Side-chain replacements in a minibinder against an archaeal PadR-like regulator

The site on this archaeal PadR-like transcriptional regulator posed a problem of mixed chemistry. Aromatic and aliphatic side chains, which favor burial, lay among charged groups and exposed loop backbone, which need polar partners or water. A small helical binder had to accommodate both.

Target sequence: MQLKEKNLYKGIIYLTLLGIGESMGIRDKVNRELRSGLYTLFILKSVDALGKTYGYEIIKYIERKSDGRIKMKDATVYPVLRYLDRHKILKSFWATTGSGVPRKYYALTDEGKKLLKELIDDYRVLEKLAKNILEVGE

Starting binder sequence: LLEIVKDAVEDYRQAIKMIEESKDGKNKKKNKAKAKIYLYKFIYELFPEYEATEEERIIILKLVKEAQ

Folding the sequences together gives this model.
Amino acid sequence: MQLKEKNLYKGIIYLTLLGIGESMGIRDKVNRELRSGLYTLFILKSVDALGKTYGYEIIKYIERKSDGRIKMKDATVYPVLRYLDRHKILKSFWATTGSGVPRKYYALTDEGKKLLKELIDDYRVLEKLAKNILEVGE
Amino acid sequence: LLEIVKDAVEDYRQAIKMIEESKDGKNKKKNKAKAKIYLYKFIYELFPEYEATEEERIIILKLVKEAQ
């Protein structure tokens, strides 16, 4: 077991033994909920733009498109990819590239491409409605 | 939380199976170690974002130990 592997394993043990889970105040919880739907849309768009891709590329793509302002963690992206795969919005396949470690790649299905277009249109409507409800913009 | 960890362990086991079936016998040990590091890093980064119950923590520790 390599030194880095041992350190990560010990960290997992400490978290499980100490019972550490994230406790959030109400502001942070509401912000997380506000952002979660947008992040799913961003991930879908990233897969569309990249074609067949995997979690690291999606993270880097979103970071570049946001000028470094959005740095997603694998812990945020992975559950979304698995969820979309289960619902046949994405399809997945395994491939090994130069690294030698197999990676799970994702691409949009036909249903996923249709959903993405609909969600973008829904976002445009929601944006306009939100400005009126929140009394902002203009 | 538990479903996310189970999914990650499942993907890890599939990656290990593909490495074992690979014709690249020279790097199997190295590549298995890399796959395990990815799993541990993922689980380590996942815990701070969730408030796990004691039962979930016990099950997760068992899953991590079995993947070792």
């Amino acid at each position: 077991m390599q030194l880095k592997e041992k350190n990560l394993y010990k960290g997992i043990i400490y978290l499980t033994l100490l019972g550490i889970g994230e406790s959030m105040g109400i502001r942070d919880k509401v912000n997380r909920e506000l952002r979660s739907g947008l992040y799913t849309l961003f991930i879908l768009k990233s897969v569309d733009a990249l074609g067949k891709t995997y979690g690291y590329e999606i993270i880097k793509y979103i970071e570049r498109k946001s000028d470094g302002r959005i740095k997603m963690k694998d812990a945020t992206v992975y559950p979304v990819l698995r969820y979309l795969d289960r619902h046949k919005i994405l399809k997945s396949f395994w491939a090994t590239t130069g690294s030698g470690v197999p990676r799970k790649y994702y691409a949009l299905t036909d249903e996923g491409k249709k959903l993405l277009k609909e969600l973008i249109d829904d976002y445009r409507v929601l944006e306009k409605l939100a400005k009126n409800i929140l009394e902002v913009g203009e | 939380l538990l479903e996310i960890v189970k999914d990650a362990v499942e993907d890890y086991r599939q990656a290990i199976k593909m490495i074992e079936e690979s014709k690249d016998g020279k790097n199997k040990k190295k590549n298995k170690a890399k796959a395990k590091i990815y799993l541990y890093k993922f689980i380590y980064e996942l815990f701070p974002e969730y408030e796990a119950t004691e039962e979930e923590r016990i099950i997760i520790l068992k899953l991590v130990k079995e993947a070792q």

All structures and binding outcomes described here were computed, and none was measured. Each variant was made from the best design so far, the incumbent, and compared with it. Replacements always refer to the binder.

In the starting model, binder helix 1 ran along the target's Y78, P79, R82 and W94. Helix 2 reached from the target's G100–V101 loop past D74 to the helical face bearing L8, Y9 and I12, which helix 3 also approached.

The first variant combined E10G, D11Y and A35F, and its predicted binding was far weaker. No reliable pose emerged. Binder D11 had hydrogen-bonded to target Y78 and formed salt bridges with R82 and K104, while binder E10 had also paired with R82. Removing acids beside these basic residues was a plausible cause, although the helix-weakening glycine or the bulk added at position 35 could have contributed.

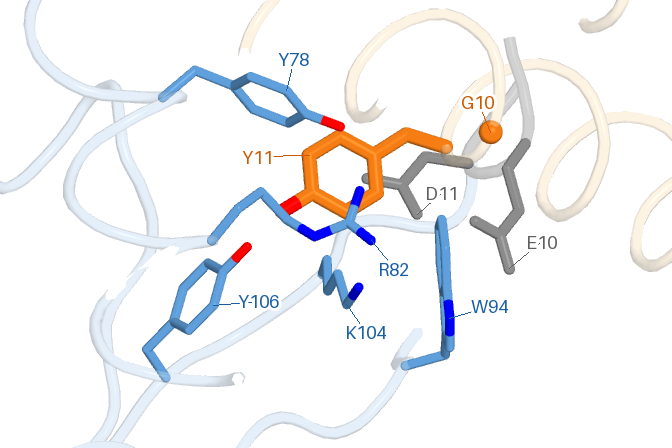
D11Y and E10G laid onto the earlier pose near target Y78, R82, W94 and K104, with old side chains gray, new ones orange and target residues blue. Only one of the repeated predictions is pictured each time, with dashes for its possible hydrogen bonds; the description keeps to bonds found in a majority of the models.

A15F with Y50Q ranked worse. The phenylalanine extended the alanine's contact with target W94 to V101 and P102, while position 50 remained marginal. However, the pose shifted, and binder E10 lost its salt bridge to target R82 and binder N31 its hydrogen bond to G100. The ring may have needed more room than the site offered.

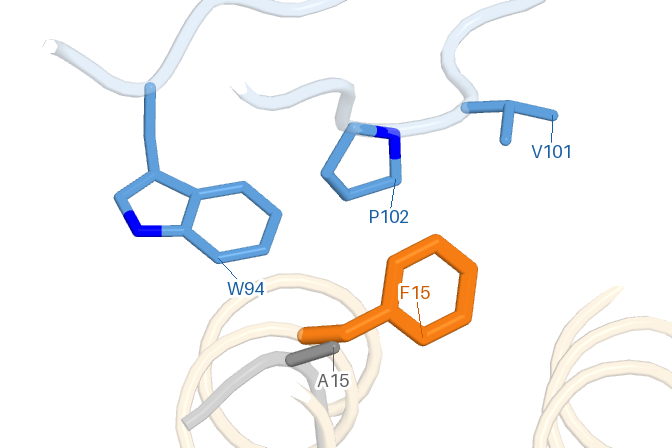
A15F beside target W94, V101 and P102.

Introducing I19F and I43L gave a much poorer predicted binder, with no dependable pose. The original isoleucines had rested against target P102 and I12, respectively. Both replacements kept hydrophobic character, which suggested a problem of shape, either at the interface or within the binder.

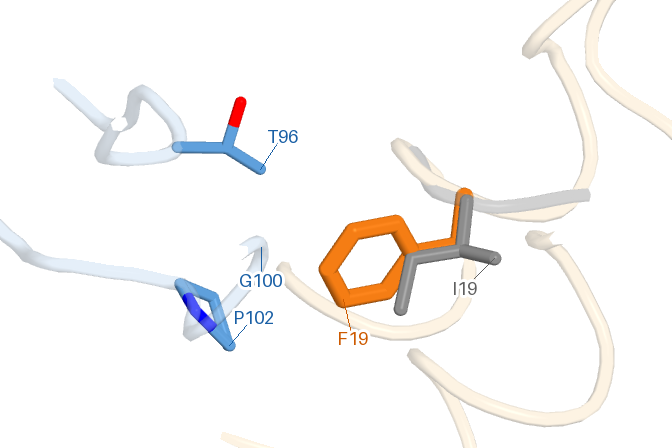
I19F near target T96, G100 and P102.

E10K, E51A and R57H together left predicted binding about the same. Position 10 gave up its salt bridge to target R82, position 57 left T16 and G19, and position 51 lost a faint contact with E22. Since even charge reversal was tolerated here, the acid at position 10 appeared dispensable, pointing to the other replacements in the first variant.

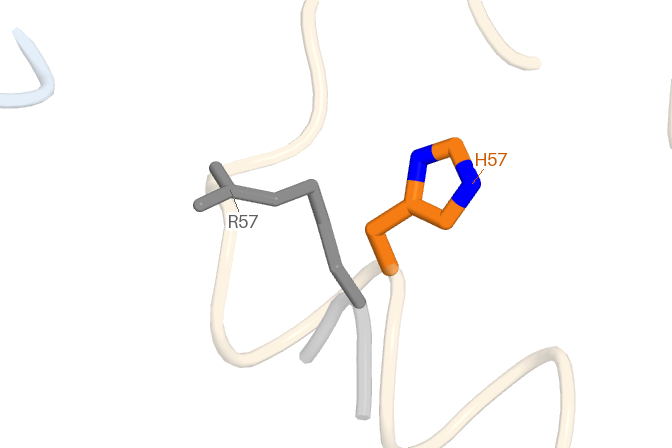
R57H, with the old binder laid onto the new pose and no target residue close enough to draw.

For D11W with Y40E, the predicted effect was strongly negative, and the binder could not be placed with confidence. Tryptophan could not reproduce the aspartate's pairing with target R82 and K104. Glutamate put a charge where tyrosine had covered target L8, Y9 and I12, near the acidic E5. Either could have been responsible, although an aromatic residue at position 11 had now twice accompanied loss of the pose.

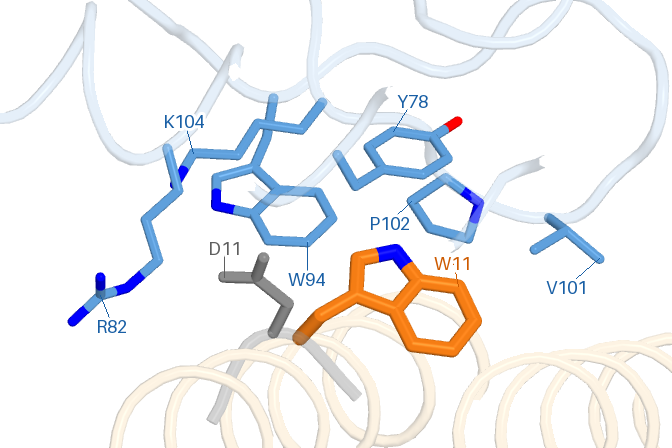
D11W among target Y78, R82, W94 and K104.

The variant carrying Y44L and R57Q was predicted to bind more tightly and became the incumbent. Tyrosine had lain against target L8, G11, I12 and L15, and arginine against T16 and G19, yet neither successor made a steady contact. Instead, binder E45 gained contact with target K73 and a hydrogen bond to the backbone of A75, while some contacts with E5 and G100 lapsed. The smaller side chains may have let helix 2 settle closer to the target's K73–A75 segment.

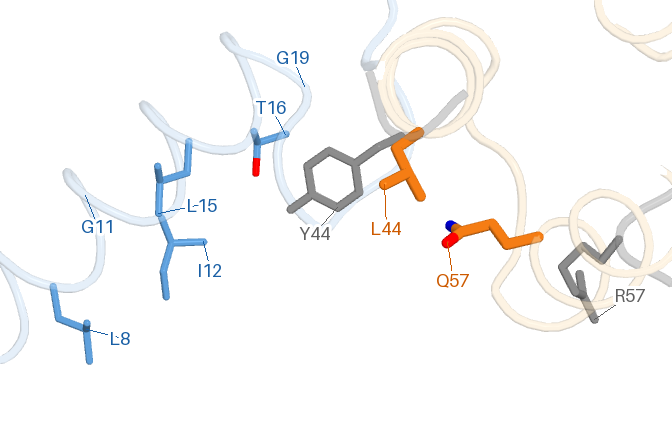
Y44L and R57Q beside target L8, G11, I12, L15, T16 and G19.

N31S with E51L weakened predicted binding. Asparagine had leaned against target G100, whereas the shorter serine only grazed the loop. Leucine at position 51 gained a hydrophobic contact with target M24, but the pose moved and binder Y38 left target V101. The new peripheral contact apparently did not make up for the looser hold on the loop.

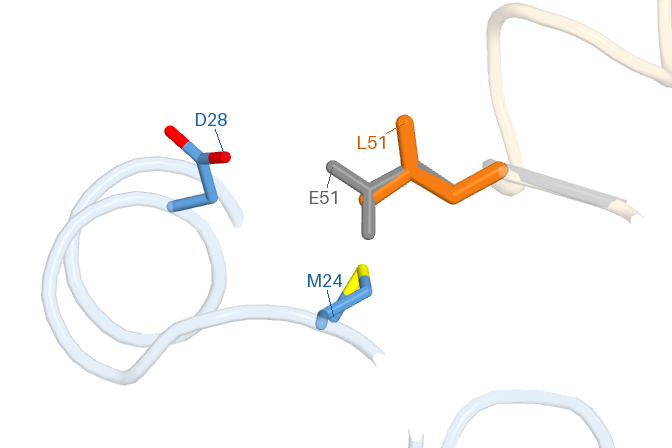
E51L near target M24 and D28, with the old binder laid onto the new pose.

G25K, K34I and F42L produced a better predicted binder, and all were carried forward. Position 25 stayed off the target, isoleucine kept the lysine's contact with target V101, and leucine met D74, A75 and Y78 as phenylalanine had. Binder Y38 now reached target D74 and binder K41 formed a salt bridge with it, although binder E10 lost its pairing with R82. The smaller leucine may have allowed this approach, but it was not tested alone.

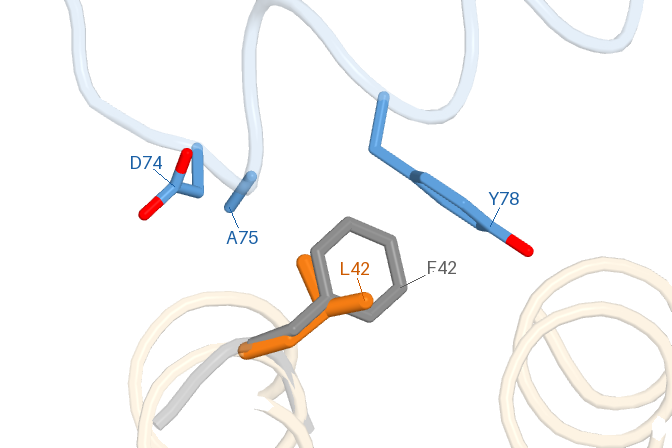
F42L against target D74, A75 and Y78, with the old binder laid onto the new pose.

With N31F and E51W, predicted binding was much weaker. In the incumbent, binder N31 hydrogen-bonded to the backbone of target S99 and G100. Phenylalanine touched G100 and V101 but had no polar group to satisfy that backbone, a likely cost. Tryptophan at position 51 found no steady partner in place of the glutamate's fleeting contacts.

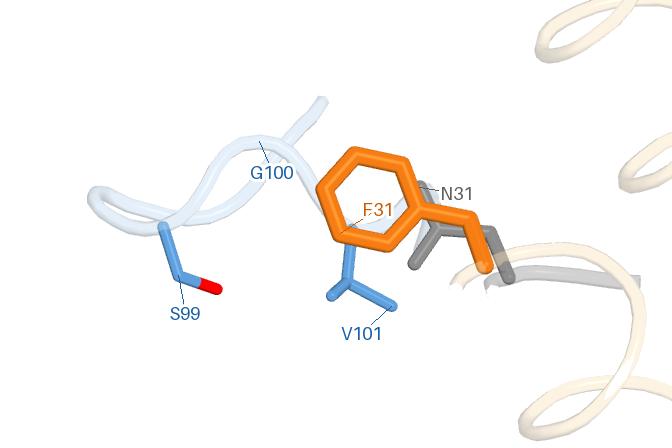
N31F at the target loop of S99, G100 and V101.

D24Y with K36H ranked worse. Tyrosine reached target G100, where aspartate had only brushed S99, but histidine did not keep the lysine's salt bridge to target E5. Being shorter and mostly uncharged, histidine was a poor substitute in an ion pair, which may have outweighed the added loop contact.

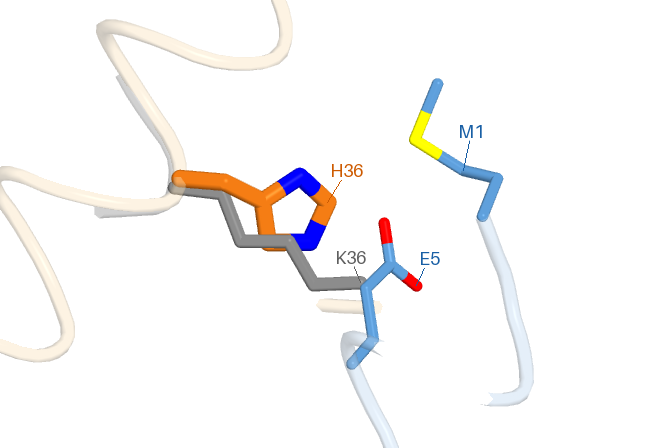
K36H near target M1 and E5.

The combination of N27I, E51G and A52D was predicted to bind more weakly. Isoleucine made firmer contact with target S99 than asparagine had, while positions 51 and 52 lost only glancing contacts, including those with target M24 and I20. These small differences did not explain the result.

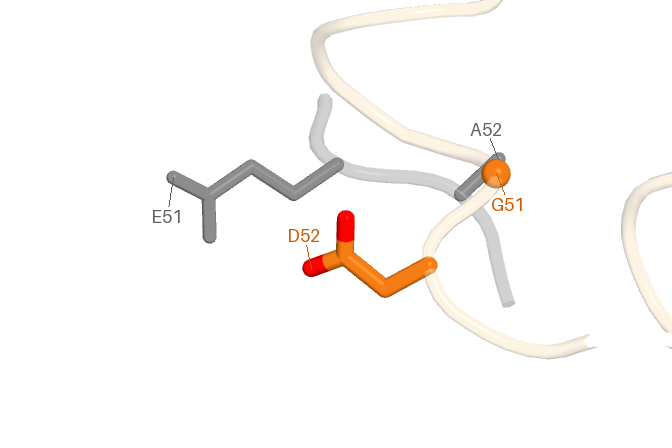
E51G and A52D, with the old binder laid onto the new pose and no target residue near enough to show.

M18I with Y40N strengthened predicted binding, and this variant replaced the incumbent. Isoleucine retained the methionine's contacts with target W94 and P102. Binder Y40 had by then lost steady contact with the target, and asparagine only skimmed L8. Meanwhile, binder L44 settled against target L8, and binder F47 and Q57 against I12. Removing an idle ring may have let this hydrophobic face close up, although the branched isoleucine could also have helped.

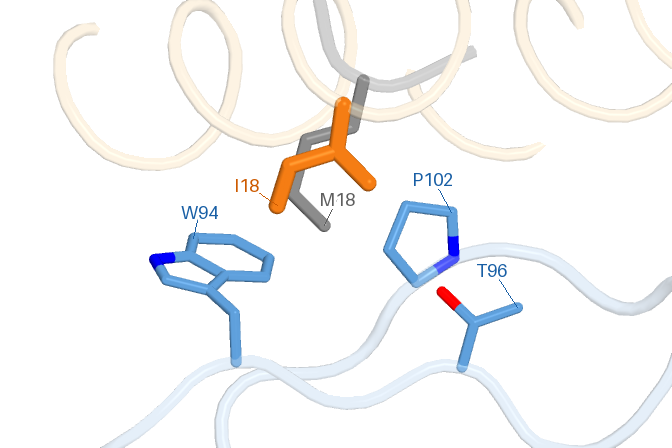
M18I beside target W94, T96 and P102.

V9I, I34E and I37E had essentially no predicted effect. Positions 9 and 37 made no steady target contact before or after. Glutamate at position 34 kept only a trace of the isoleucine's contact with target V101, while binder N31 gained contact with G100. The tolerance suggested that K34I had not been the main source of the earlier gain.

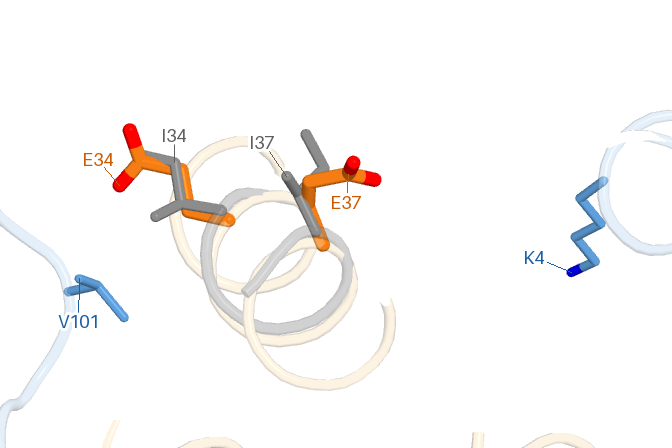
I34E and I37E near target K4 and V101.

N31Y with L42F gave a poorer predicted binder. Tyrosine lay along the target loop and kept a hydrogen bond to the S99 backbone, but lost those that asparagine had made to G100 and V101. Phenylalanine touched the same target residues as leucine, yet binder Y38 and K41 both lost target D74. This mirrored the gains that had accompanied F42L and supported the idea that the ring held its neighbors away.

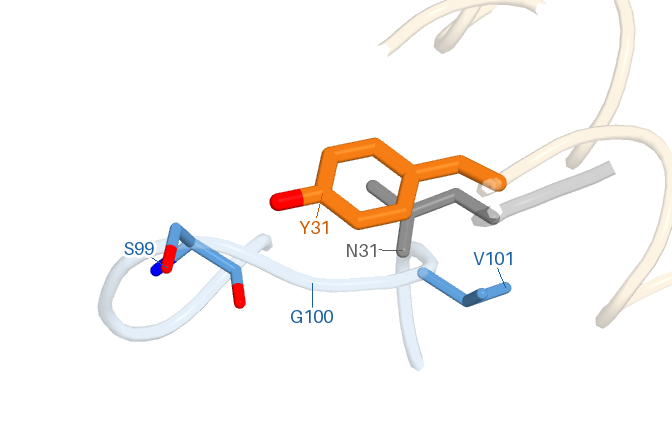
N31Y against target S99, G100 and V101.

The variant with E45W and P48W ranked far worse. Despite lying near the like-charged target D74, glutamate had hydrogen-bonded to the backbone of D74 and A75. Tryptophan at position 45 kept only the contact with K73. The tryptophan at position 48 reached target I20, which proline had merely grazed, but binder D7 lost close contact with target Y78 and R82. Lost backbone bonding and excess bulk were both plausible causes.

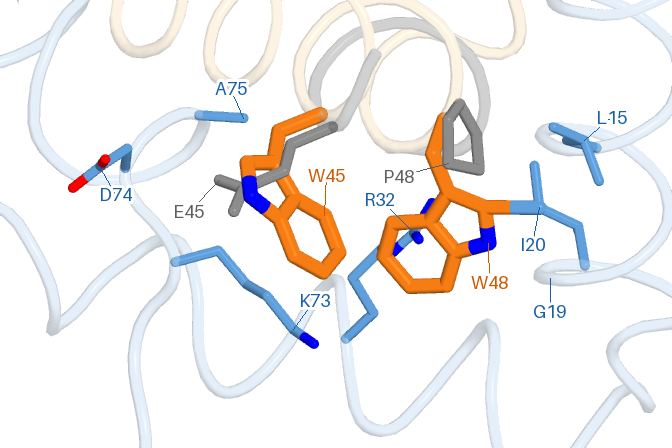
E45W and P48W near target I20, R32, K73, D74 and A75.

For I19V with L61I, the predicted effect was negative. Valine still touched target P102, and isoleucine at position 61 kept Y9 and I12 but no longer reached L8. Binder D11 also lost its salt bridge to target R82, and binder N31 its hydrogen bond to S99. Even conservative changes of shape seemed able to disturb polar contacts elsewhere.

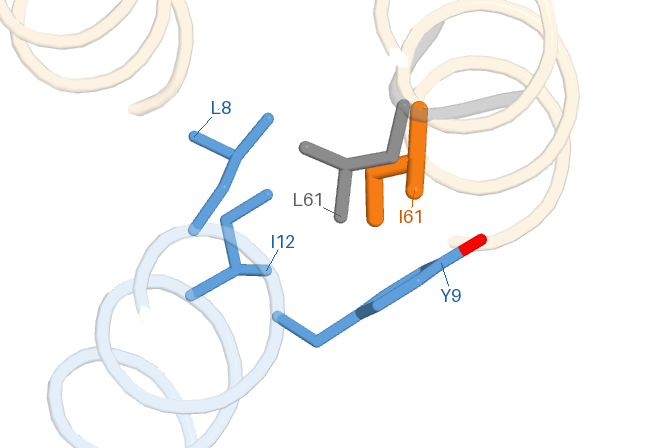
L61I beside target L8, Y9 and I12.

Q14E with A33Q ranked about level with the incumbent. Glutamate lay against target W94 as the similarly shaped glutamine had, and position 33 remained clear of the target. Binder L44 lost contact with target L8, and binder F47 with I12, without evident cost, which cautioned against crediting those contacts alone for the earlier improvement.

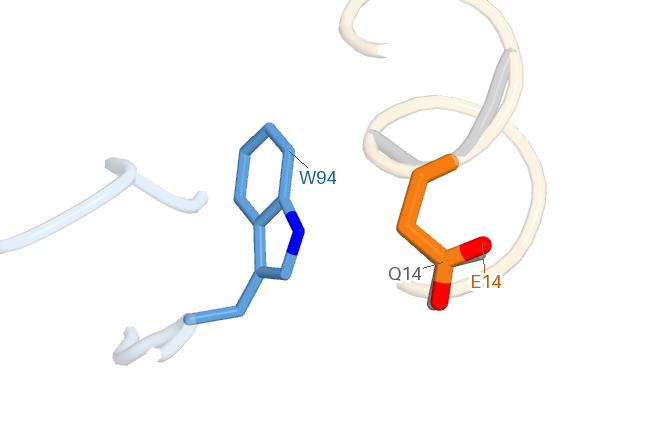
Q14E beside target W94.

A8S, K41R and L42F made predicted binding far weaker. Serine preserved the alanine's contact and backbone hydrogen bond with target Y78, and phenylalanine kept the leucine's neighbors. Arginine, despite its charge, did not maintain the salt bridge to target D74. The pose shifted, and binder Y38 again left D74. This fitted the suspected crowding at position 42, although the shares of the replacements could not be separated.

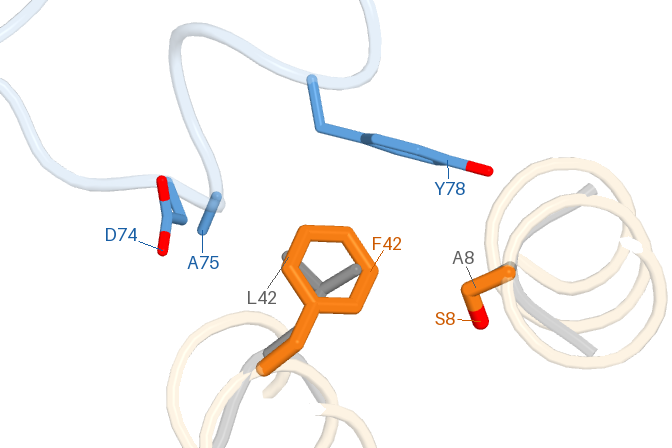
L42F and A8S near target D74, A75 and Y78.

The best design overall was therefore the variant that introduced M18I and Y40N, which also carried Y44L, R57Q, G25K, K34I and F42L. It ranked far better than the starting binder, and its interface was predicted with confidence.

Final binder sequence: LLEIVKDAVEDYRQAIKIIEESKDKKNKKKNKAIAKIYLNKLILELFPEYEATEEEQIIILKLVKEAQ

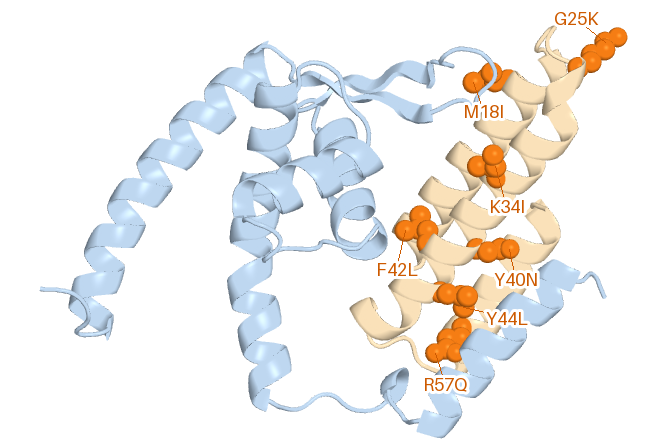
The final complex, with the target pale blue, the binder pale orange and side chains that differ from the start as orange spheres.

Taken together, the predictions favored a binder with well-placed polar groups and moderately sized hydrophobic side chains. On helix 1, the favored arrangement had acidic D7 facing target R82 and R86, and D11 engaging target Y78, R82 and K104. Alanines at positions 8 and 15 and isoleucines at 18 and 19 fitted the target's Y78, W94 and P102. On helix 2, the models preferred asparagine at 31 for the target's S99–V101 backbone, lysine at 41 for D74, leucine at 42 beside A75 and Y78, and glutamate at 45 for the D74–A75 backbone. Leucines at 44 and 61 covered target L8 and I12, with the smaller polar N40 and Q57 nearby.

Binder positions 9, 10, 14, 33, 34 and 37 appeared tolerant of the replacements tried. The predictions argued against aromatic residues at positions 11, 15, 19, 31, 42 and 45, and against trading backbone hydrogen bonds or the salt bridges of D11 and K41 for extra peripheral contact. Because replacements were always made in groups, these preferences remained inferences, best supported at positions 11, 31 and 42, where the pattern recurred.